# Antibody replacements along the strand edges of a PilZ domain protein

The surface this antibody covers on its target, a PilZ domain-containing protein from Heteroderinae, is made of several beta strands, their connecting loops and a neighbouring helix. It offers exposed backbone, asparagines, aromatic and aliphatic side chains, and some negative charge around the helix.

Target sequence: MTSSNNVAGIPSAPVSSALSSDAVQRLLRSDPYMAELVKGLPVCFAGIPHAKETERQQNFLHSIQTAKRLHIAIPSNGLNLYLNLTSEHLVPERNEVQFVSDLHFNGARVRLRGHVNARTLQGKVQIEMVQVQEHRQFSERLERRMVQLRAAALRL

Starting antibody Fv: VH: EVQLVESGAEVKKPGASVKVSCKASGYTFTNHAIHWVRQAPGQRLEWMGWIDPANGETKYSQKFQDRVTITRDTSASTAYMELSSLRSEDTAIYYCARRGTVTATGEIRGGGPGLAYWGQGTLVTVSS VL: QSALTQPASVSGSPGQSITISCTGTSSAVGGSGYISWFQQHPGKAPKLMLYDVSKRASGVSSRFSGSKSGNTASLTISGLQAEDEADYYCSSSSFSGKLVFGGGTKLTVL

The predicted pose of the binder on its target:
Amino acid sequence: MTSSNNVAGIPSAPVSSALSSDAVQRLLRSDPYMAELVKGLPVCFAGIPHAKETERQQNFLHSIQTAKRLHIAIPSNGLNLYLNLTSEHLVPERNEVQFVSDLHFNGARVRLRGHVNARTLQGKVQIEMVQVQEHRQFSERLERRMVQLRAAALRL
Amino acid sequence: EVQLVESGAEVKKPGASVKVSCKASGYTFTNHAIHWVRQAPGQRLEWMGWIDPANGETKYSQKFQDRVTITRDTSASTAYMELSSLRSEDTAIYYCARRGTVTATGEIRGGGPGLAYWGQGTLVTVSS
Amino acid sequence: QSALTQPASVSGSPGQSITISCTGTSSAVGGSGYISWFQQHPGKAPKLMLYDVSKRASGVSSRFSGSKSGNTASLTISGLQAEDEADYYCSSSSFSGKLVFGGGTKLTVL
């Protein structure tokens, strides 16, 4: 097994003897939901649904900047997701927040990338595969992020 | 609570058009697609299409794509289905419907919830 | 567009268990593992019974269960009751929102 690009830029040793890039790619081709997520799906901010638009816009920014968490809805399929963000990036000139979240899709590790407009609260998400070597790094980052979020919640 | 309330029954002549409304309440209208499903007397359910209320994007069944137009008015929280060039076989009950909601943290499992919310149905009768 | 095939009718006596099948072709269903089931009584809108193959909708009796094997999903009704007499539809959906319904199965309780 040869590693491809490492997202974190860290050289990796071979990991799991049970998984290969070919096995993962075969699973992806057979899962129509994975294919749709790779193409990308429209999303919207789902927090505080009964509040005024300006209050929702402020809550959206607070959720990303302070809580590092984003509540989105995917209108096409009825899924609401609480995303724990591994990175977030404001693009003020486009009134846009770009973000990344590491998560599991039907048991497989994936990286979700998205953007949401801070005024309209509408956006798009798509997924990409996490390399086998990244699976260990992914699990470690997710666990560290969960510890951080628990610690932040306790201080509140 | 989530409610979908459709417009009243219609009687139309062949060749006319009909526009059925579906007013949504109890949720953020732009967060959930609205589907349209019809059922002729004694026949199966037929999916016609859906709209994403946030951006107006639609998808249509191949059977209806030449005659159906689905729109919405976000300020009124209302979706519309217009069927043109009506024929007698278009006599049916027309439903609007919305999927339920499944919430998850850090994962996506399953294909999402089914159509949990339905309008009361609008009978459209096409007769000469 | 993919077809979902259901038997036209099934019947059972009160207290029995019955199963309604829903089969798609591999090319038509295309890896869909997620089927919903609807019950429809005459003159009423469909009622969602199950989604994601086996998950019961809110308020649905545990007598209704679902399973999948290969390209066939199954709805099982145990302890059959007179009020279970209805039409039953399976459906599948894409993640981008397209739906297809099966042809429906009329359940008669004898």

All structures and effects described here come from computation, and none is measured in an experiment. Numbering runs sequentially along each chain and follows no antibody scheme.

At the start, the heavy-chain CDR3 pairs its backbone with target Gly78, Asn80 and Tyr82, then with target His104 and Asn106. Light-chain Phe95 rests among target residues including Tyr33, Leu37 and Leu41. Each design is made from the running best, initially this starting antibody, and compared with it.

## 1. Heavy-chain A54F + light-chain S94G

A54F+S94G is worth a look, because it is predicted to impair binding. Heavy-chain Phe54 keeps alanine's contact with target Gln122 and also reaches Thr120. Light-chain Ser94 only grazes the target, but with glycine there, light-chain Ser93 loses its hydrogen bond to target Tyr33, and Phe95 its packing on target Tyr33 and Glu36. Glycine may loosen this loop, though the two replacements are not separated.

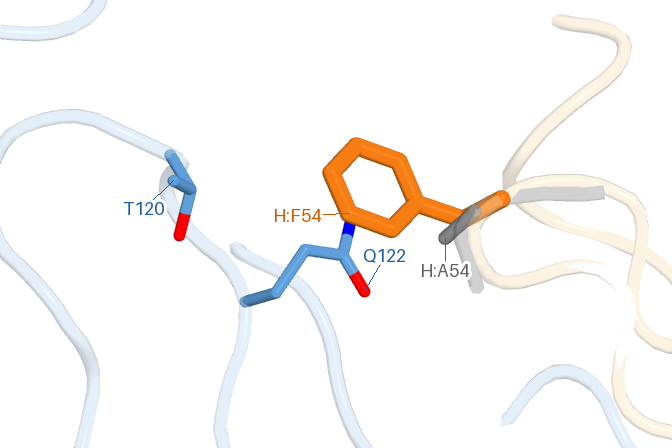
Heavy-chain A54F beside target Thr120 and Gln122, with the old side chain gray, the new one orange and target residues blue. Dashes in these pictures mark polar contacts in a single prediction; the description keeps to bonds found in a majority of the models.

## 2. Heavy-chain A33L+G112T

Within the binder, A33L+G112T greatly decreases predicted affinity. Beforehand, heavy-chain Ala33 bonds backbone to backbone with target Pro75, and heavy-chain Gly112 brushes target Asn77 and Leu79. The variant cannot be placed reliably, so its contacts are unknown. Either larger side chain might crowd a close backbone approach.

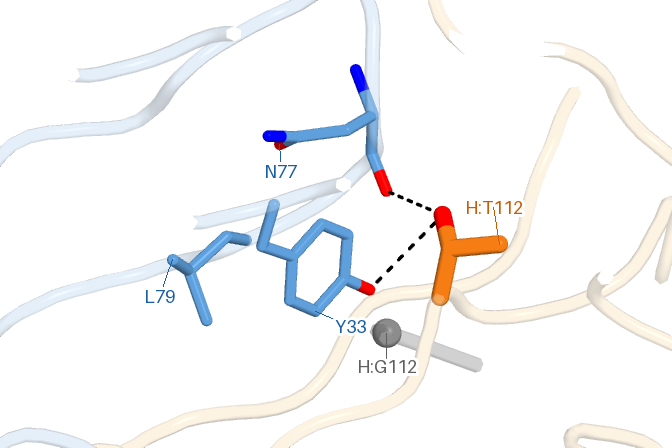
Heavy-chain G112T with target Tyr33, Asn77 and Leu79.

## 3. Heavy-chain T30V+R109M

For T30V+R109M, the computed verdict is an impaired binder. Heavy-chain position 30 stays on the fringe of the interface, while heavy-chain Met109 packs against target Asn106, which arginine hardly reaches. Heavy-chain Asn31, however, loses contact with target Ala73. Removing the threonine hydroxyl may disturb CDR1, but the contacts do not settle the cause.

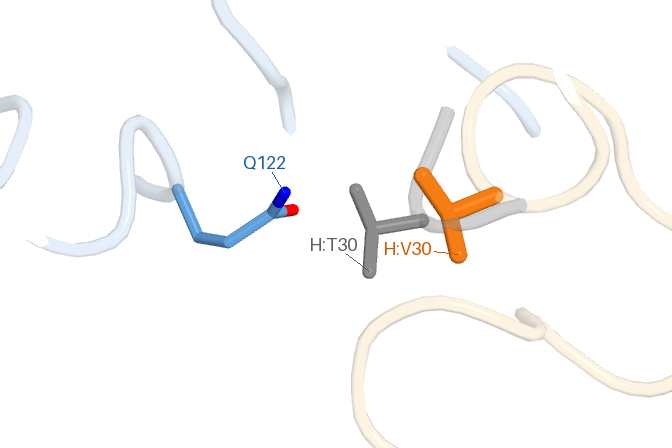
Heavy-chain T30V with target Gln122.

## 4. Heavy-chain A104V+G111D

When A104V+G111D is modeled, the complex is destabilized. Heavy-chain Val104 retains the backbone bonds to target Asn80 and Tyr82, and heavy-chain Asp111 lies against target Tyr33, which glycine only skims. Elsewhere, heavy-chain Val102 comes off target Leu79 and heavy-chain Asn31 off target Ala73. The added bulk may make the loop sit less snugly.

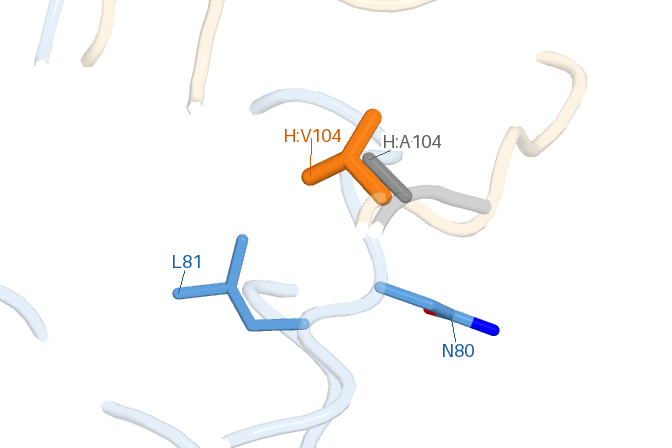
Heavy-chain A104V with target Asn80 and Leu81.

## 5. Heavy-chain T30V+T101N

The T30V+T101N form is predicted to grip the target less tightly. Heavy-chain Thr101 packs against target Asn80, whereas asparagine hydrogen-bonds to it. Such a bond may gain little, since the amides must give up water to form it. Heavy-chain Val30 again makes only glancing contact, and its presence in another weaker design makes it a suspect without proving it responsible.

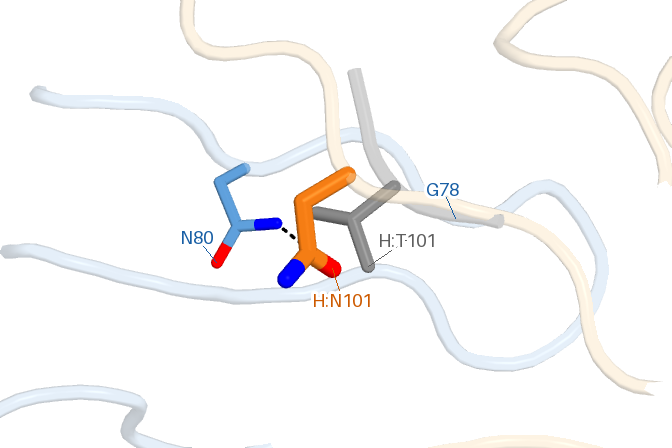
Heavy-chain T101N with target Gly78 and Asn80.

## 6. Light-chain S96Q+G97I

In our computational screen, S96Q+G97I is predicted to weaken binding severely. In the running best, the backbone of light-chain Ser96 bonds to target Glu36, and light-chain Gly97 lightly touches target Ser76. No dependable bound arrangement emerges for the variant. Glycine permits turns that isoleucine resists, so the loop carrying light-chain Phe95 may be distorted.

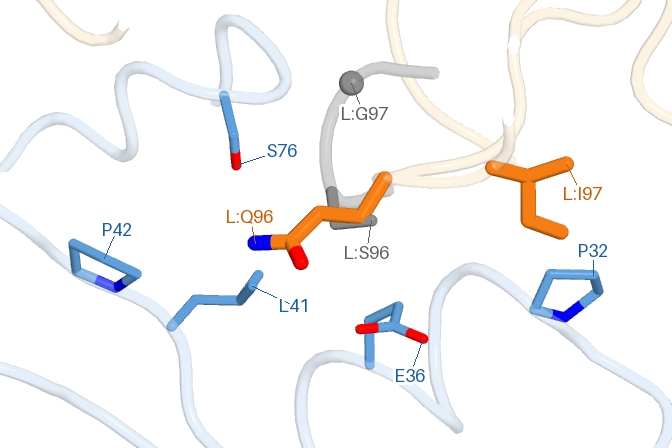
Light-chain S96Q+G97I with target Pro32, Glu36, Leu41, Pro42 and Ser76.

## 7. Heavy-chain N31Q+I108Y

N31Q+I108Y deserves a look, because it is predicted to improve binding. The longer heavy-chain Gln31 keeps target Cys44 and exchanges Ala73 for Ala46. Heavy-chain Tyr108 preserves the backbone bonds to target His104 and Asn106 and the packing on Phe105, while trading target Leu81 and Leu103 for Leu79.

An aromatic ring plausibly suits this leucine and phenylalanine surface, although either replacement could supply the gain. Nearby, light-chain Ser32 gains contact with target Asp31, and light-chain Phe95 loses target Phe105. Both replacements are carried forward in the new running best.

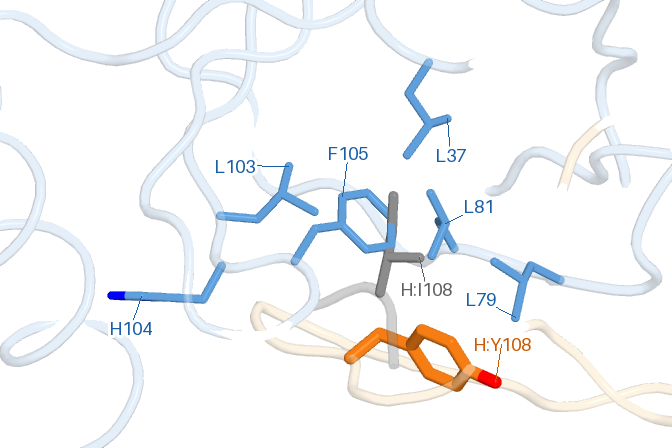
Heavy-chain I108Y with target Leu37, Leu79, Leu81, Leu103, His104 and Phe105.

## 8. Heavy-chain A104S+Y108L

The A104S+Y108L change sharply decreases the binder's predicted affinity. Heavy-chain Leu108 touches target Leu37, Leu81, Leu103 and Phe105, but gives up Leu79. Both it and heavy-chain Gly110 lose their hydrogen bonding to target Asn106. Heavy-chain Ser104 keeps its backbone pairing while adding a hydroxyl that may be costly to bury. Touching more hydrophobic residues apparently does not make up for these changes.

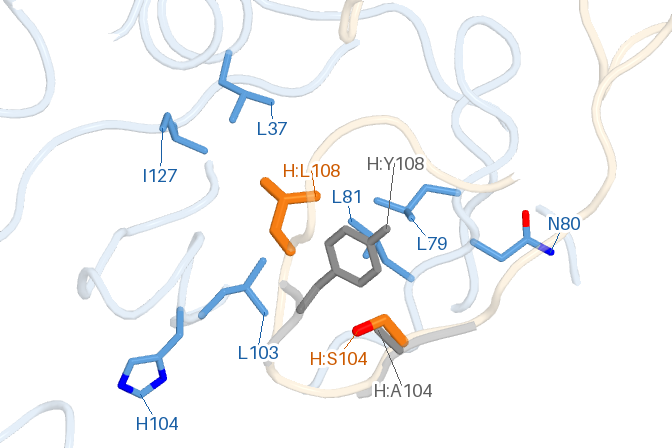
Heavy-chain A104S+Y108L with target residues including Leu37, Leu79, Asn80, Leu81, Leu103 and His104.

## 9. Heavy-chain T103V + light-chain S96K

The predicted verdict on T103V+S96K is an equivalent binder. Heavy-chain Val103 rests on target Tyr82 just as the similarly shaped threonine does, suggesting that the hydroxyl is dispensable. Light-chain Lys96 loses serine's backbone bond to target Glu36 and scarcely contacts it, despite their opposite charges. Neither replacement is kept.

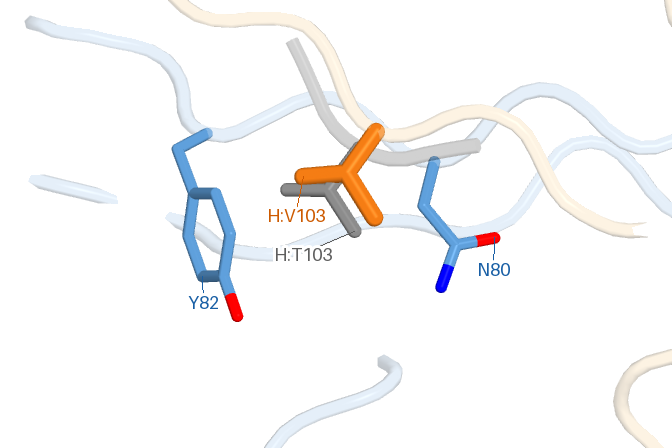
Heavy-chain T103V with target Asn80 and Tyr82.

## 10. Heavy-chain Q31N + light-chain S96D

Modeling Q31N+S96D gives a less stable complex. Back at asparagine, heavy-chain position 31 leaves target Cys44 and Ala46 for Ala73. Light-chain Asp96 loses the backbone bond to target Glu36 and puts a negative charge beside that carboxylate. Shorter reach and charge repulsion could both contribute, so this does not isolate the value of glutamine.

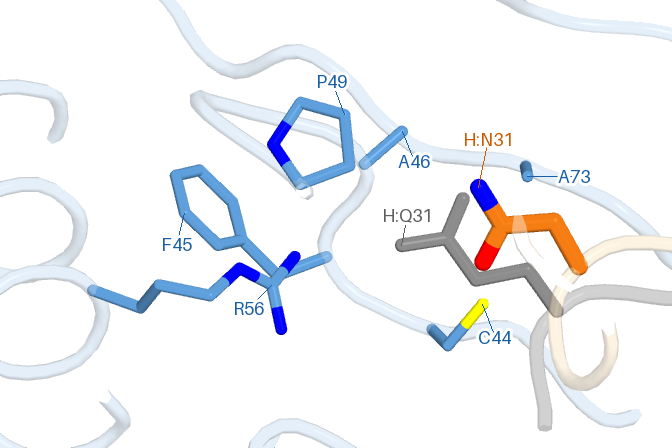
Heavy-chain Q31N with target Cys44, Phe45, Ala46, Pro49, Arg56 and Ala73.

## 11. Heavy-chain A33L+G110N

The A33L+G110N form is expected to hold the target far less tightly. Both original heavy-chain residues bond through their backbones, Ala33 to target Pro75 and Gly110 to target Asn106. The variant yields no trustworthy pose. The same happens in design 2, which shares A33L, hinting that there is little room beside target Pro75.

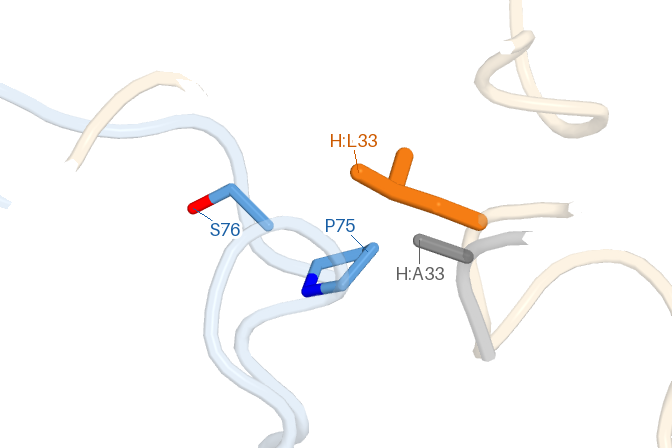
Heavy-chain A33L with target Pro75 and Ser76.

## 12. Heavy-chain G106F + light-chain S96K

G106F+S96K is predicted to leave binding essentially unchanged. Heavy-chain Phe106 keeps the backbone bond to target His104 and adds packing against target Leu142, Arg145, Met146 and Leu149. Light-chain Lys96 retains its backbone bond to target Glu36 this time, and light-chain Tyr34 gains target Asp31 and Pro32. The contacts do not explain why this broader interface brings no benefit, and the running best stays as it is.

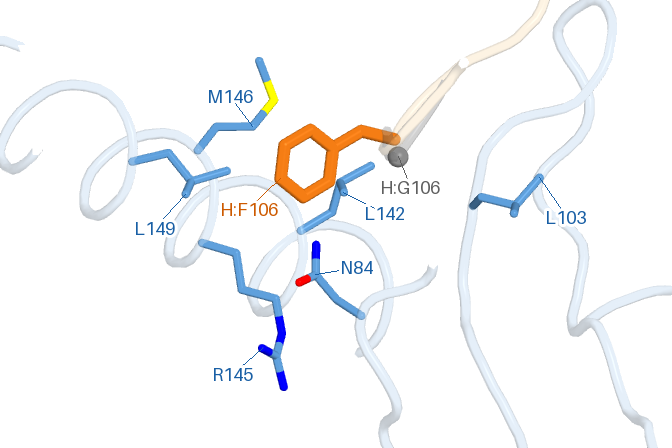
Heavy-chain G106F with target Asn84, Leu103, Leu142, Arg145, Met146 and Leu149.

## 13. Heavy-chain V102L+G110L

V102L+G110L merits a look, because it greatly impairs predicted binding. Heavy-chain Leu102 reproduces valine's contacts with target Gly78, Leu79 and Asn80. Heavy-chain Leu110 swaps glycine's bond to target Asn106 for packing on target Tyr33, Met34 and Phe105.

The antibody also shifts, separating heavy-chain Tyr108 from target Leu79 and light-chain Ser32 from target Ser30 and Asp31. A plausible reading is that the leucine at heavy-chain 110 acts as a wedge.

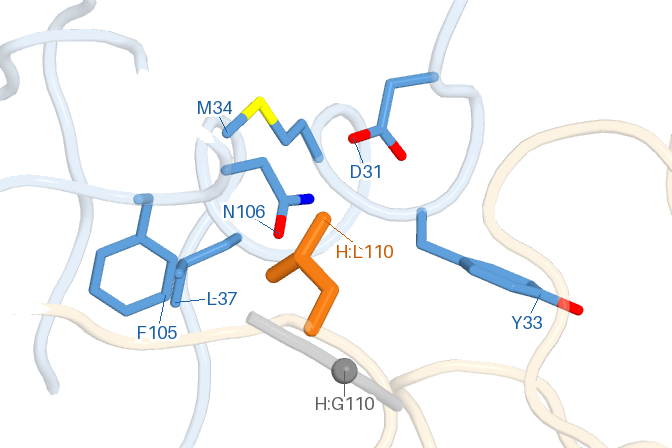
Heavy-chain G110L with target Asp31, Tyr33, Met34, Leu37, Phe105 and Asn106, with the old binder laid onto the new pose.

## 14. Heavy-chain R99E + light-chain F95E

Within the binder, R99E+F95E causes a large fall in computed affinity. In the running best, heavy-chain Arg99 lies against target Asn77. Light-chain Phe95 makes only slight contact with target Glu36 in this comparison, though it sits among hydrophobic residues in the starting complex. The variant's placement is too uncertain to read. Its new carboxylates may be poorly solvated, and the light-chain one may repel target Glu36.

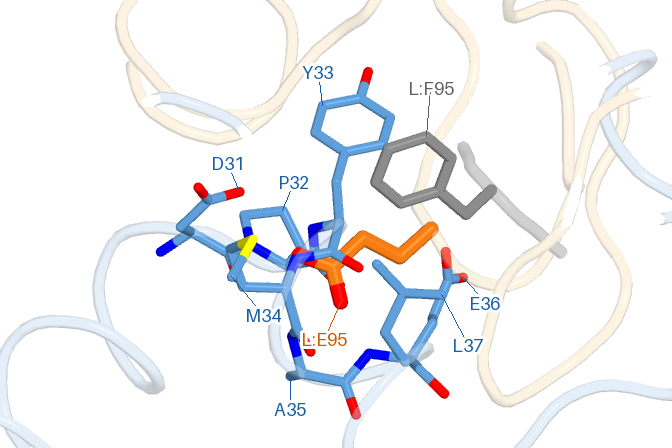
Light-chain F95E laid onto the earlier design's pose, with target Asp31 through Leu37.

## 15. Heavy-chain A33D+V102T

For A33D+V102T, the modeled verdict is a badly impaired binder. Before the change, heavy-chain Ala33 bonds to target Pro75, while heavy-chain Val102 pairs with target Gly78 and Asn80 and leans on Leu79. Afterwards there is no convincing pose. Aspartate, like leucine, may be too large at heavy-chain 33, and threonine's hydroxyl may be a poor partner for target Leu79.

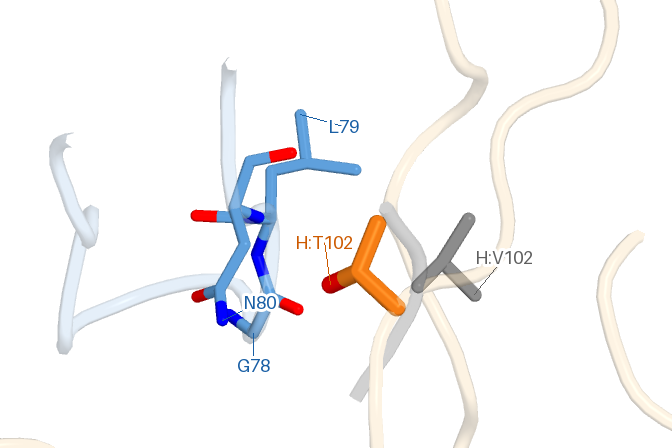
Heavy-chain V102T laid onto the earlier design's pose, with target Gly78, Leu79 and Asn80.

## 16. Heavy-chain T105V+P113G

When T105V+P113G is modeled, the complex is stabilized. Heavy-chain Val105 keeps threonine's packing on target Tyr82, with a methyl replacing the hydroxyl. Heavy-chain Gly113 trades proline's contact with target Gly78 for a backbone-to-backbone bond with target Asn77. Glycine has an amide hydrogen and a flexibility that proline lacks, either of which could enable that bond.

Heavy-chain Ala54 also gains a bond to target Gln122, and light-chain Phe95 picks up target Leu41 and Phe105, while light-chain Tyr34 loses its bond to target Asn106. Credit belongs to the pair, and both replacements join the running best.

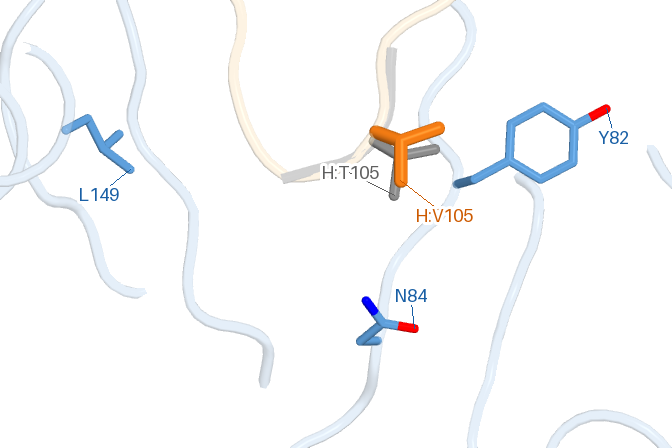
Heavy-chain T105V with target Tyr82, Asn84 and Leu149.

## 17. Heavy-chain A104P + light-chain S27W

The A104P+S27W form is predicted to grip much less tightly. Heavy-chain Ala104 pairs with target Asn80 and Tyr82, and light-chain Ser27 rests on target Pro32, but neither new residue holds a steady contact. The antibody moves, and the heavy chain loses contacts with target Ala46 and Gln122. Proline cannot donate a backbone hydrogen bond, so it probably breaks the strand pairing, while tryptophan's bulk may add to the disruption.

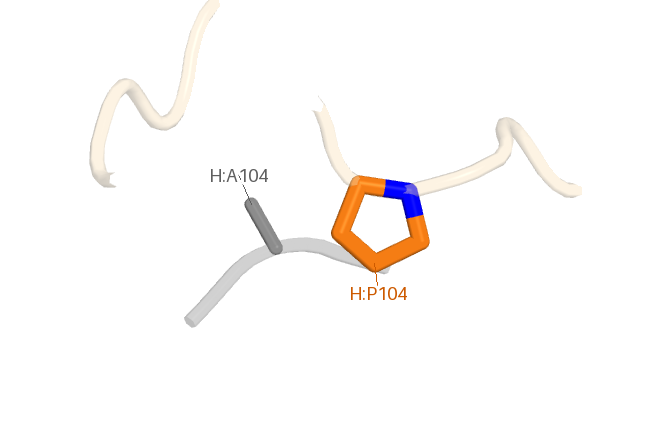
Heavy-chain A104P, with the old binder laid onto the new pose and no target residue near enough to draw.

## The resulting antibody

The overall best is design 16, carrying heavy-chain N31Q+T105V+I108Y+P113G and the original light chain. Its predicted binding is far better than that of the starting antibody, with moderate confidence in the modeled interface.

Final sequence: VH: EVQLVESGAEVKKPGASVKVSCKASGYTFTQHAIHWVRQAPGQRLEWMGWIDPANGETKYSQKFQDRVTITRDTSASTAYMELSSLRSEDTAIYYCARRGTVTAVGEYRGGGGGLAYWGQGTLVTVSS VL: QSALTQPASVSGSPGQSITISCTGTSSAVGGSGYISWFQQHPGKAPKLMLYDVSKRASGVSSRFSGSKSGNTASLTISGLQAEDEADYYCSSSSFSGKLVFGGGTKLTVL

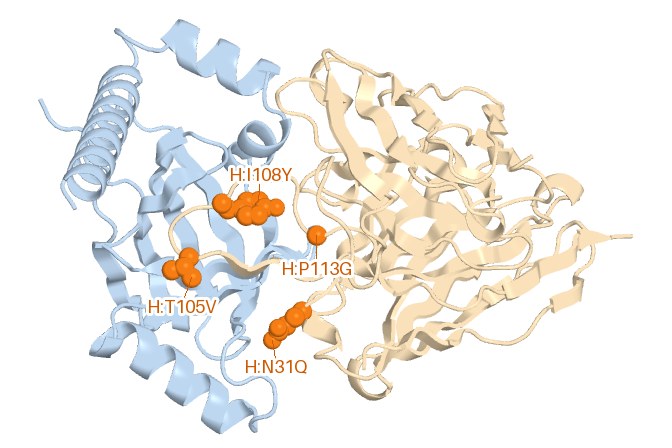
The whole final complex, with the target pale blue, the binder pale orange and side chains that differ from the start as orange spheres.

## What this target wants from a binder

The predictions favor a heavy-chain CDR3 that pairs with the target's backbone. Heavy-chain Val102 and Ala104 follow target Gly78 to Tyr82, heavy-chain Gly106, Tyr108 and Gly110 engage target His104 and Asn106, and heavy-chain Gly113 reaches target Asn77.

Around that frame, they favor tyrosine at heavy-chain 108 against target Leu79 and Phe105, and compact branched residues at heavy-chain 103 and 105 against target Tyr82. The best model also has heavy-chain Gln31 over target Cys44 and Ala46, heavy-chain Arg99 on target Asn77, and light-chain Phe95 on the hydrophobic patch, flanked by serines that bond to target Glu36.

The predictions argue against enlarging heavy-chain Ala33 or Gly110, replacing heavy-chain Ala104, or putting acidic residues near target Glu36. Since every replacement is tested with a partner, these preferences remain inferences. Overall, the models favor keeping residues small where backbones meet, and adding bulk only where the backbone hydrogen bonds survive.